Student: Which surface of the target does this nanobody cover?

Tutor: A mostly helical face, with an adjoining loop, of a DUF2795 domain-containing protein from Actinomycetospora. All structures and binding effects here come from a prediction model, not from experiments.

Student: The target sequence is: MEDVKASAFADLLQDVAFPVRRPQIAAAVEGRGVDPLVRRKIEQIPDREYTDVFDIVVALSLTPAHLKGRRPL

The starting nanobody, numbered sequentially like the target, is: QVQLQESGGGLVQPGGSLRLSCAASGDVKDITNAGWYRQAPGHQRELVAVKGLFGLTLYTESVKGRFTISRDNARKMVYLQMNSLKPEDTAVYYCNAHVLLPDDDDLPEYEYWGQGTQVTVSS

A model of the two together, with the target as the first chain:
Amino acid sequence: MEDVKASAFADLLQDVAFPVRRPQIAAAVEGRGVDPLVRRKIEQIPDREYTDVFDIVVALSLTPAHLKGRRPL
Amino acid sequence: QVQLQESGGGLVQPGGSLRLSCAASGDVKDITNAGWYRQAPGHQRELVAVKGLFGLTLYTESVKGRFTISRDNARKMVYLQMNSLKPEDTAVYYCNAHVLLPDDDDLPEYEYWGQGTQVTVSS
């Protein structure tokens, strides 16, 4: 089970009909009090079909919130 | 300036245990996501375990119940406790982290990888 923050995020998507793609996820959270880091990750996750909230959370966790990766020296 | 350094790999018999450690050095504000990946000979790198957003803890199916990922945020450490090791677990294990740096205004995350530590499980 996800923690309390995951439950709050799932509530934002409770009226969304799955599967969804990135634009629908972005629309569902628009104007809500979503953490700026999470909002930026939503803009950068792969634009593919997502089957449920868990699928979205995994993609958000694996996608850094920036345009370019950084290599160690 | 951030570097990830793995340690704790080695040679172990089937059924044995190892604990991998990953130390993040440099000026790190926060580690937002952390994970372990592995690459066996002839295979692509695969996810083993991730500590992600909203308290997510994710394991690949073959390690569930045997491996445990944990973090020490104060020390900027990530760990992988590996119990009941099998020959199929033989691989190079890589630490992965997404970090926030102190001076960024827009909270971008930067992705870093360690250089890997070898785990060999053989009779």
């Amino acid at each position: 089970m996800e923690d309390v923050k995951a439950s709050a995020f799932a509530d934002l998507l409770q009226d969304v009909a799955f599967p969804v793609r990135r634009p629908q996820i972005a629309a569902a959270v628009e104007g809500r009090g979503v953490d700026p880091l999470v909002r930026r990750k939503i803009e950068q996750i792969p634009d593919r079909e997502y089957t449920d909230v868990f699928d979205i959370v995994v993609a958000l966790s694996l996608t850094p919130a920036h345009l370019k990766g950084r290599r160690p020296l | 300036q951030v570097q990830l350094q793995e340690s704790g790999g080695g040679l172990v018999q089937p059924g044995g245990s190892l604990r991998l450690s990953c130390a993040a050095s440099g000026d790190v504000k926060d580690i937002t996501n952390a994970g372990w990946y592995r690459q066996a000979p002839g295979h692509q790198r695969e996810l083993v375990a991730v500590k992600g957003l909203f308290g997510l803890t994710l394991y690949t199916e073959s390690v569930k119940g045997r491996f445990t990922i944990s973090r020490d945020n104060a020390r900027k450490m990530v760990y992988l406790q590996m119990n009941s090791l099998k020959p199929e677990d033989t691989a190079v294990y890589y630490c992965n982290a997404h970090v926030l740096l102190p001076d960024d205004d827009d909270l971008p995350e930067y992705e870093y990888w360690g250089q890997g530590t070898q785990v060999t499980v053989s009779s």

What about T32L with E109G? The nanobody's Thr32 touches target Leu37, while its Glu109 contacts Leu37 and Ala65 and forms a salt bridge with Lys41.

Tutor: This design is far less likely to bind, by the model, and has no reliable pose. Glycine cannot make the salt bridge, a plausible cause, though T32L may contribute.

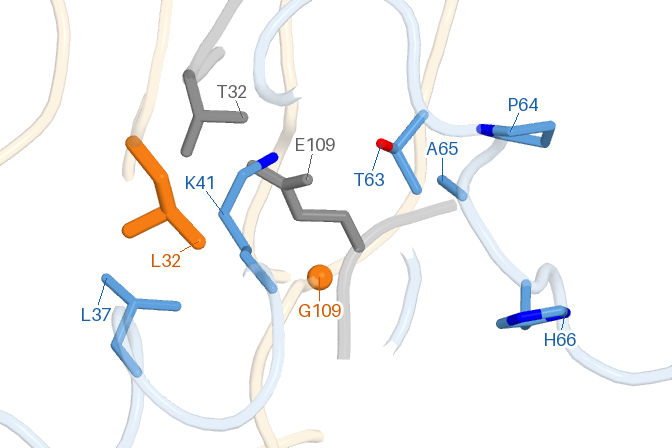
T32L and E109G near target Leu37, Lys41 and Ala65, with old side chains gray, new ones orange and target residues blue. Throughout, dashed lines are the polar contacts of just the one model drawn; only those that persist from model to model count as bonds in the text.

Student: And L56Y? In CDR2, Leu56 rests on target Phe54, Val57 and Val58.

Tutor: The model rates it less likely to bind. Tyrosine keeps those partners, so local contacts don't explain it; elsewhere, nanobody Tyr112 loses target Arg70.

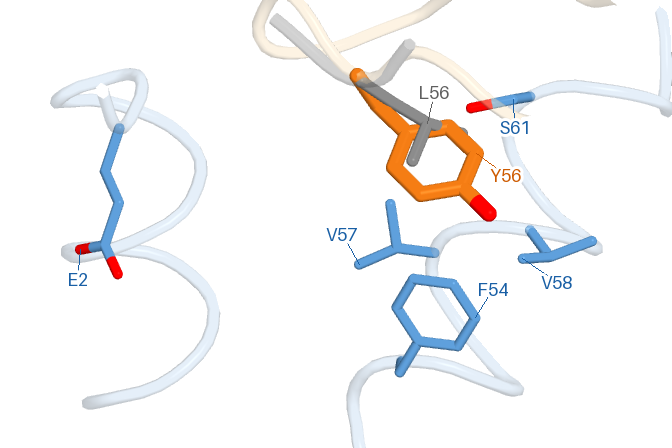
L56Y beside target Phe54, Val57 and Val58.

Student: In CDR3, Glu111 lies against target Pro64. What does E111Y do?

Tutor: Predicted binding becomes less likely. Tyrosine keeps Pro64 and hydrogen-bonds to target Arg71, but nanobody Tyr112 again loses Arg70. Perhaps giving up an acid near this basic loop costs something.

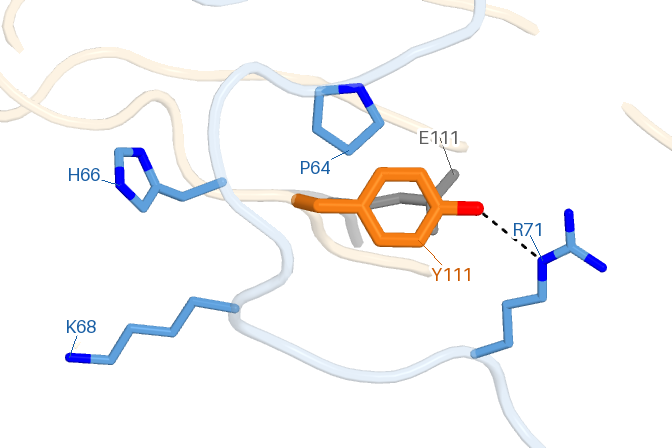
E111Y near target Pro64 and Arg71.

Student: How about N33D with H98Y? Asn33 grazes target Lys41 and Ser61, and His98 sits on target Leu62 and Pro64.

Tutor: The pair is less likely to bind, by the model, which finds no dependable pose. The added charge or the larger ring could be responsible.

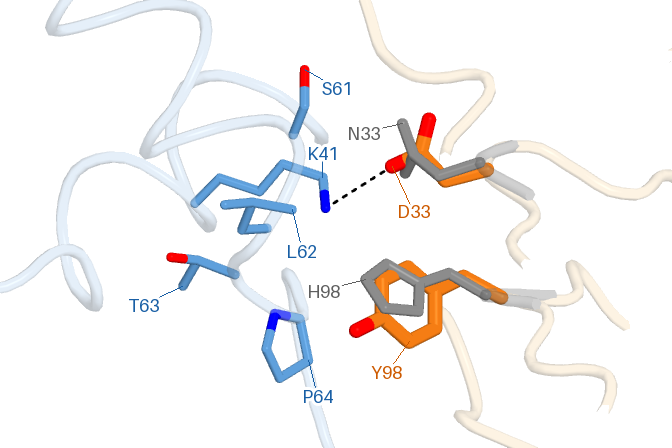
N33D and H98Y near target Lys41, Ser61, Leu62 and Pro64.

Student: What of L53V with F54H? Leu53 contacts target Lys41, Leu60 and Ser61; nanobody Phe54 nestles among target Lys5, Ala6, Phe9, Val38 and Val57.

Tutor: Binding is predicted to be less likely, with the pose uncertain. A shorter chain and a more polar ring probably cover this greasy patch poorly.

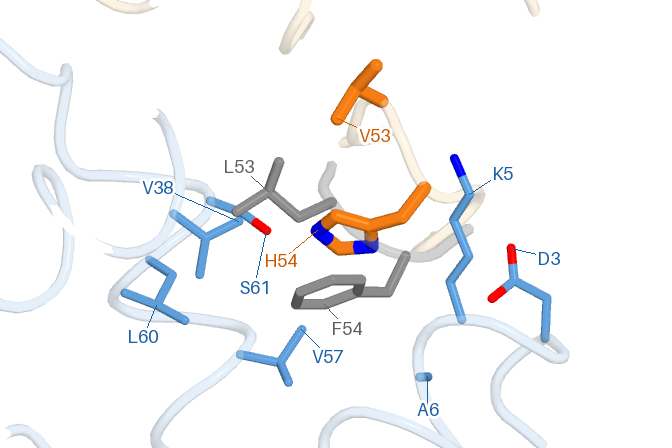
L53V and F54H laid onto the earlier pose, near target Ala6, Val38, Val57 and Leu60.

Student: And N33V, at that CDR1 asparagine skimming target Lys41 and Ser61?

Tutor: More likely to bind, says the model, so this becomes the running best. Valine settles against Ser61, and nanobody Tyr112 gains target Pro72. A compact, branched side chain seems to fit here.

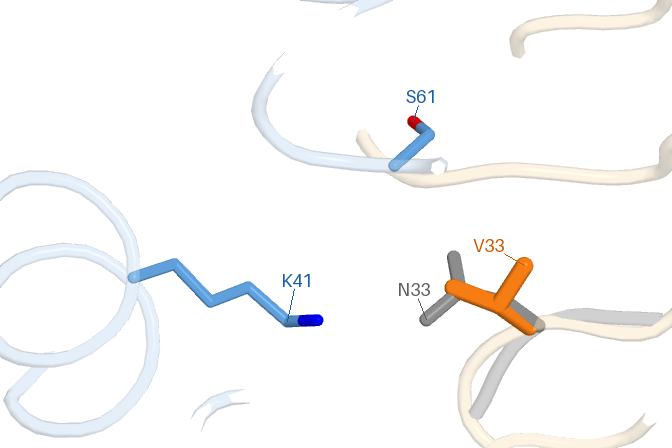
N33V beside target Lys41 and Ser61.

Student: What does adding L58F and L101V do? Leu58 touches target Val58; Leu101 has no consistent partner.

Tutor: It makes binding less likely in the prediction. The pose changes, putting phenylalanine on target Ala10, Gln14 and Val53, while Val101 has no steady contact. The ring may not fit the original site.

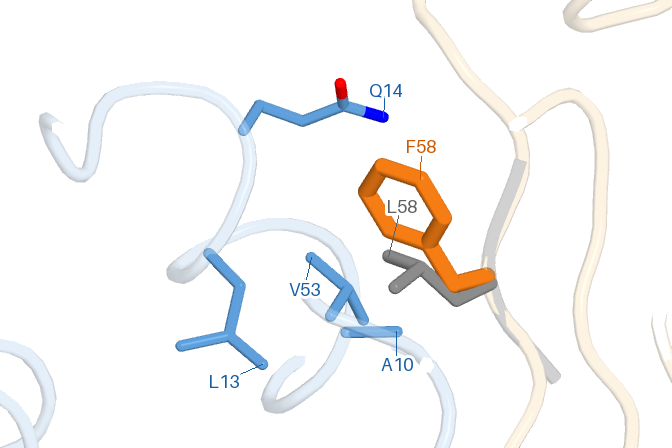
L58F near target Ala10, Gln14 and Val53, with the old binder laid onto the new pose.

Student: And L53H with L100W? Leu53 lies on target Lys41, Leu60 and Ser61, and Leu100 brushes target Leu37.

Tutor: The model judges this less likely to bind. Histidine keeps those partners and adds a hydrogen bond to Lys41, while tryptophan finds no lasting contact. Burying a polar ring may cost more than the bond repays, but neither mutation is isolated.

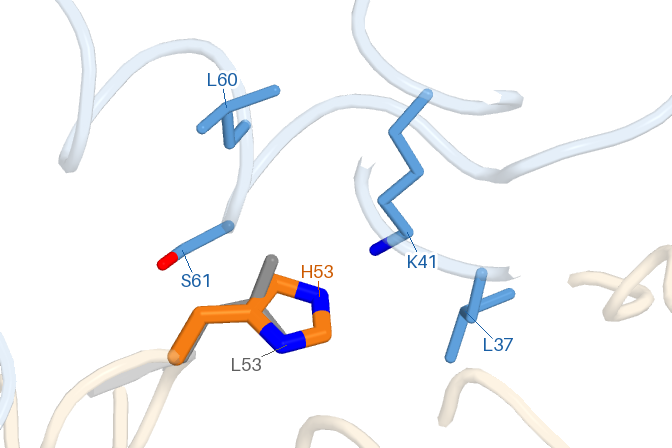
L53H among target Lys41, Leu60 and Ser61.

Student: What about D106E with Y112W? Asp106 has a backbone hydrogen bond to target Arg40, and Tyr112 touches target Pro72.

Tutor: The predicted chance of binding is about the same. Both contacts fade, but nanobody Leu47 gains target Leu62, and Leu101 and Tyr110 gain target Arg71, possibly compensating. Neither mutation is kept.

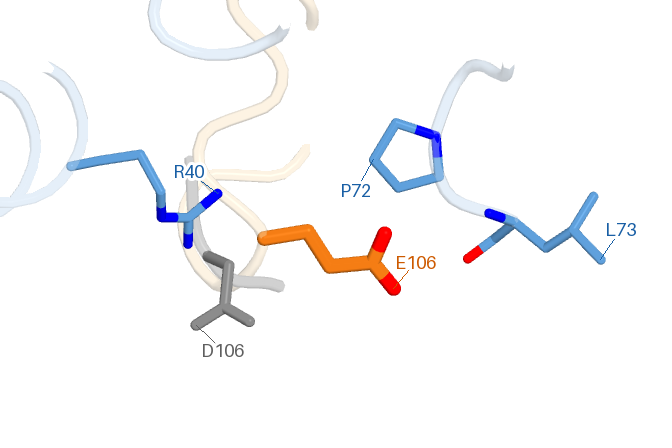
D106E near target Arg40.

Student: And F54W with L107F? Nanobody Phe54 contacts target Ala6, Phe9, Val38 and Val57; Leu107 now lies on target Pro36 and Leu37.

Tutor: It is about as likely to bind, by the model, so the running best stands. Tryptophan also reaches target Lys5 and Leu60, while Phe107 keeps only Pro36. The patch apparently has room for a larger aromatic.

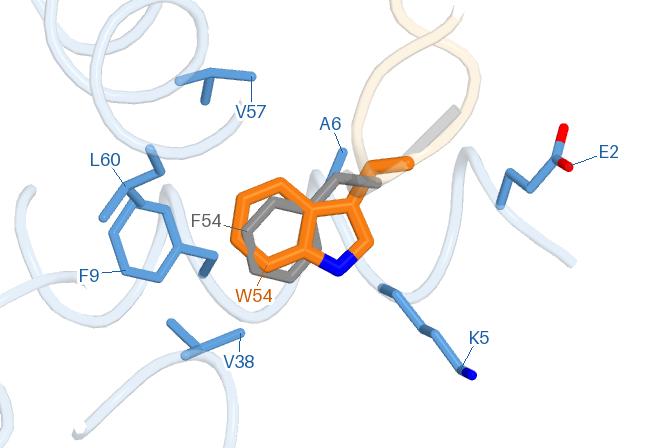
F54W among target Lys5, Phe9, Val38, Val57 and Leu60.

Student: How does G52L with L107P fare? Gly52 hardly meets target Ser61, and Leu107 touches target Pro36 and Leu37.

Tutor: The model finds it more likely to bind, and both mutations join the running best. Leu52 lies against target Phe54, Val57 and Ser61, while Pro107 makes a backbone hydrogen bond to target Arg40. Leucine plausibly fills a gap, though proline may help too, and neighboring contacts shift.

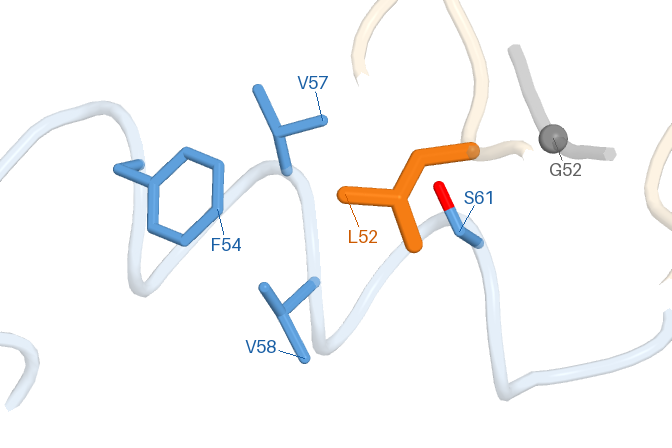
G52L beside target Phe54, Val57 and Ser61.

Student: What does L56Y do in this setting, where Leu56 touches target Ala6, Phe54 and Val57?

Tutor: The modelled likelihood of binding hardly moves, and leucine stays. Tyrosine keeps the same partners, while nanobody Phe54 loses target Lys5. In neither setting does the ring find a new partner.

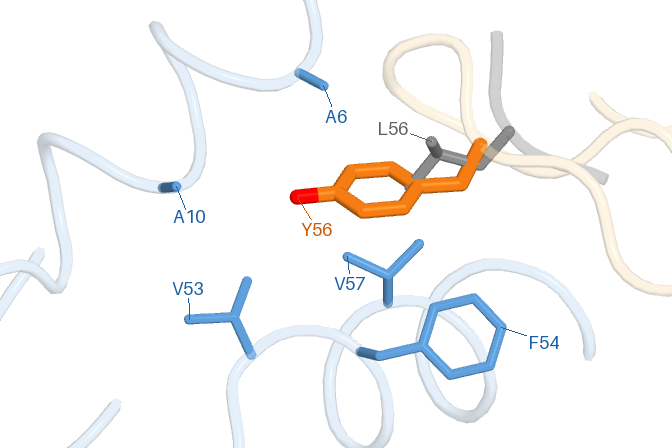
L56Y near target Ala6, Phe54 and Val57.

Student: And P107W with E109I? Pro107 bonds to target Arg40 through the backbone; Glu109 contacts target Leu37, Lys41 and Ala65.

Tutor: By the model, binding is far less likely. Tryptophan only grazes target Pro36, and isoleucine touches Leu37 and Leu67 without bonding to Lys41 or Ala65. Nanobody Asp106 also loses a salt bridge to Arg40. Both designs lacking Glu109 fall steeply, suggesting it is an anchor, though each carries a second mutation.

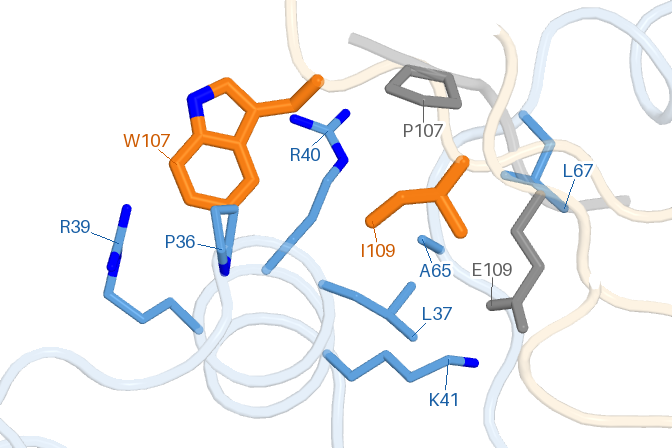
P107W and E109I near target Pro36, Arg40, Lys41 and Leu67.

Student: What about D106T with Y110F? Asp106 has that salt bridge to target Arg40, and Tyr110 rests on target His66, Arg71 and Pro72.

Tutor: The prediction is essentially level, so neither is kept. Threonine touches target Arg40 and Leu67, phenylalanine retains all of tyrosine's partners, and nanobody Glu109 gains a backbone bond with target Ala65. That salt bridge and the hydroxyl both look dispensable.

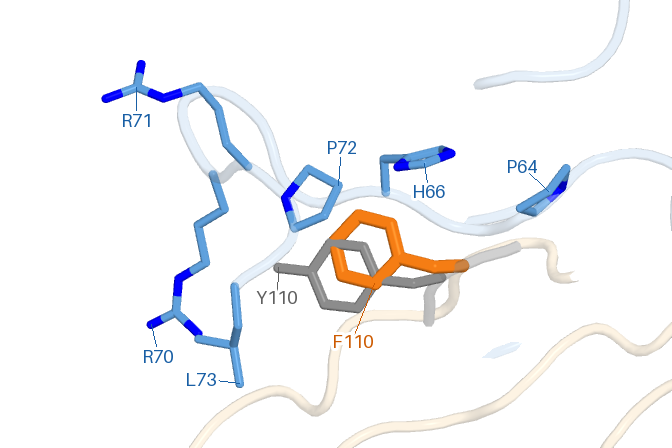
Y110F beside target His66, Arg71 and Pro72.

Student: And V33T, where valine sits against target Ser61?

Tutor: About equally likely to bind, according to the model; valine stays. Threonine keeps the contact and hydrogen-bonds to Ser61's backbone. Their shared branched shape may matter more than polarity.

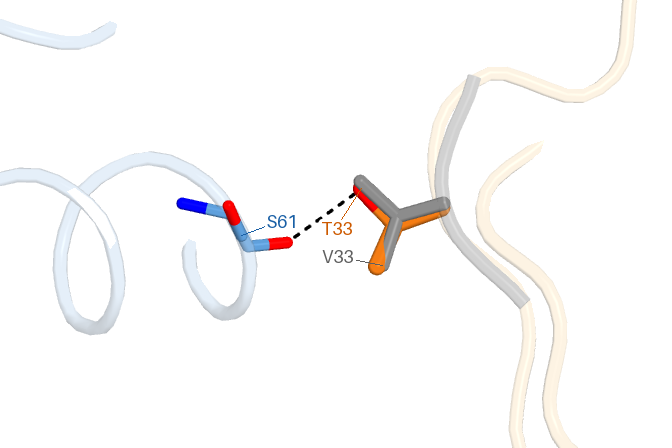
V33T beside target Ser61.

Student: What of P107Q with P108R? Pro107 has its backbone bond to target Arg40, and Pro108 touches target Arg70.

Tutor: This design is more likely to bind, by the model, and becomes the running best. Glutamine keeps that bond, adds another and lies along Arg40. Arg108 rests on target Leu67, despite sitting near the like-charged Arg70. Nanobody Glu109 gains a backbone bond with target Ala65, while Asp106 loses its salt bridge. The new bonds may explain the gain, but the mutations cannot be separated.

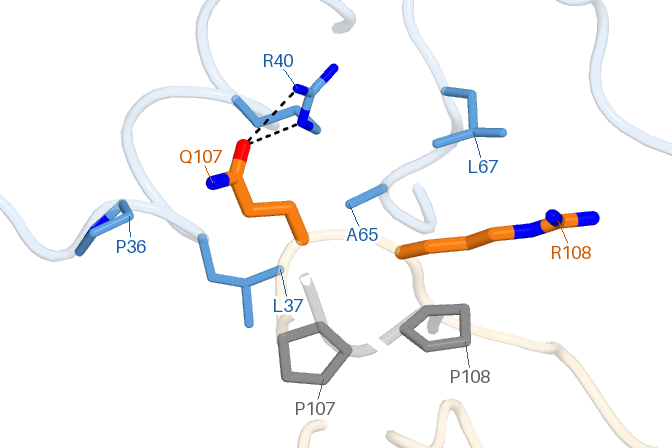
P107Q and P108R near target Arg40 and Leu67, with the old binder laid onto the new pose.

Student: Which design is best overall?

Tutor: That one, with N33V, G52L, L107Q and P108R relative to the start. The model finds it far more likely to bind than the starting nanobody and is confident of the interface.

Its sequence is: QVQLQESGGGLVQPGGSLRLSCAASGDVKDITVAGWYRQAPGHQRELVAVKLLFGLTLYTESVKGRFTISRDNARKMVYLQMNSLKPEDTAVYYCNAHVLLPDDDDQREYEYWGQGTQVTVSS

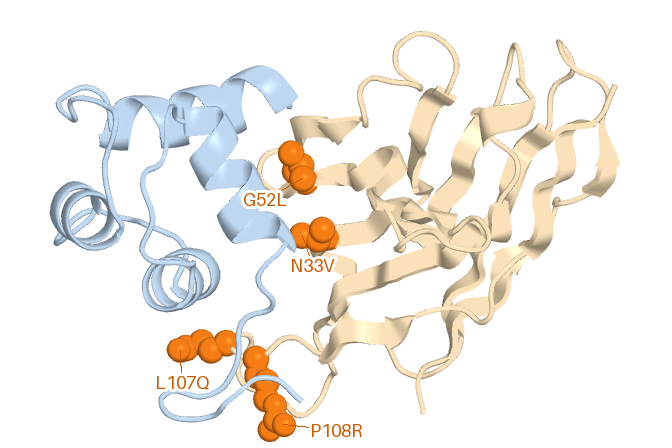
The final complex, with the target pale blue, the binder pale orange and side chains differing from the start as orange spheres.

Student: So what does this target want from a binder?

Tutor: The predictions favor a hydrophobic CDR2 over the helices, with leucines at nanobody positions 52, 53, 56 and 58 and a large aromatic at 54. They favor a small branched residue at 33 against target Ser61, and keeping His98 over target Leu62 and Pro64. In CDR3, they favor Glu109 holding target Lys41 and Ala65, and Gln107 bonding to target Arg40, paired with Arg108.

Avoid removing Glu109, and be wary of histidine at 53 or 54 and aromatics at 56, 58, 98 or 111, although several of these appear only in pairs. An extra hydrogen bond alone does not guarantee better predicted binding.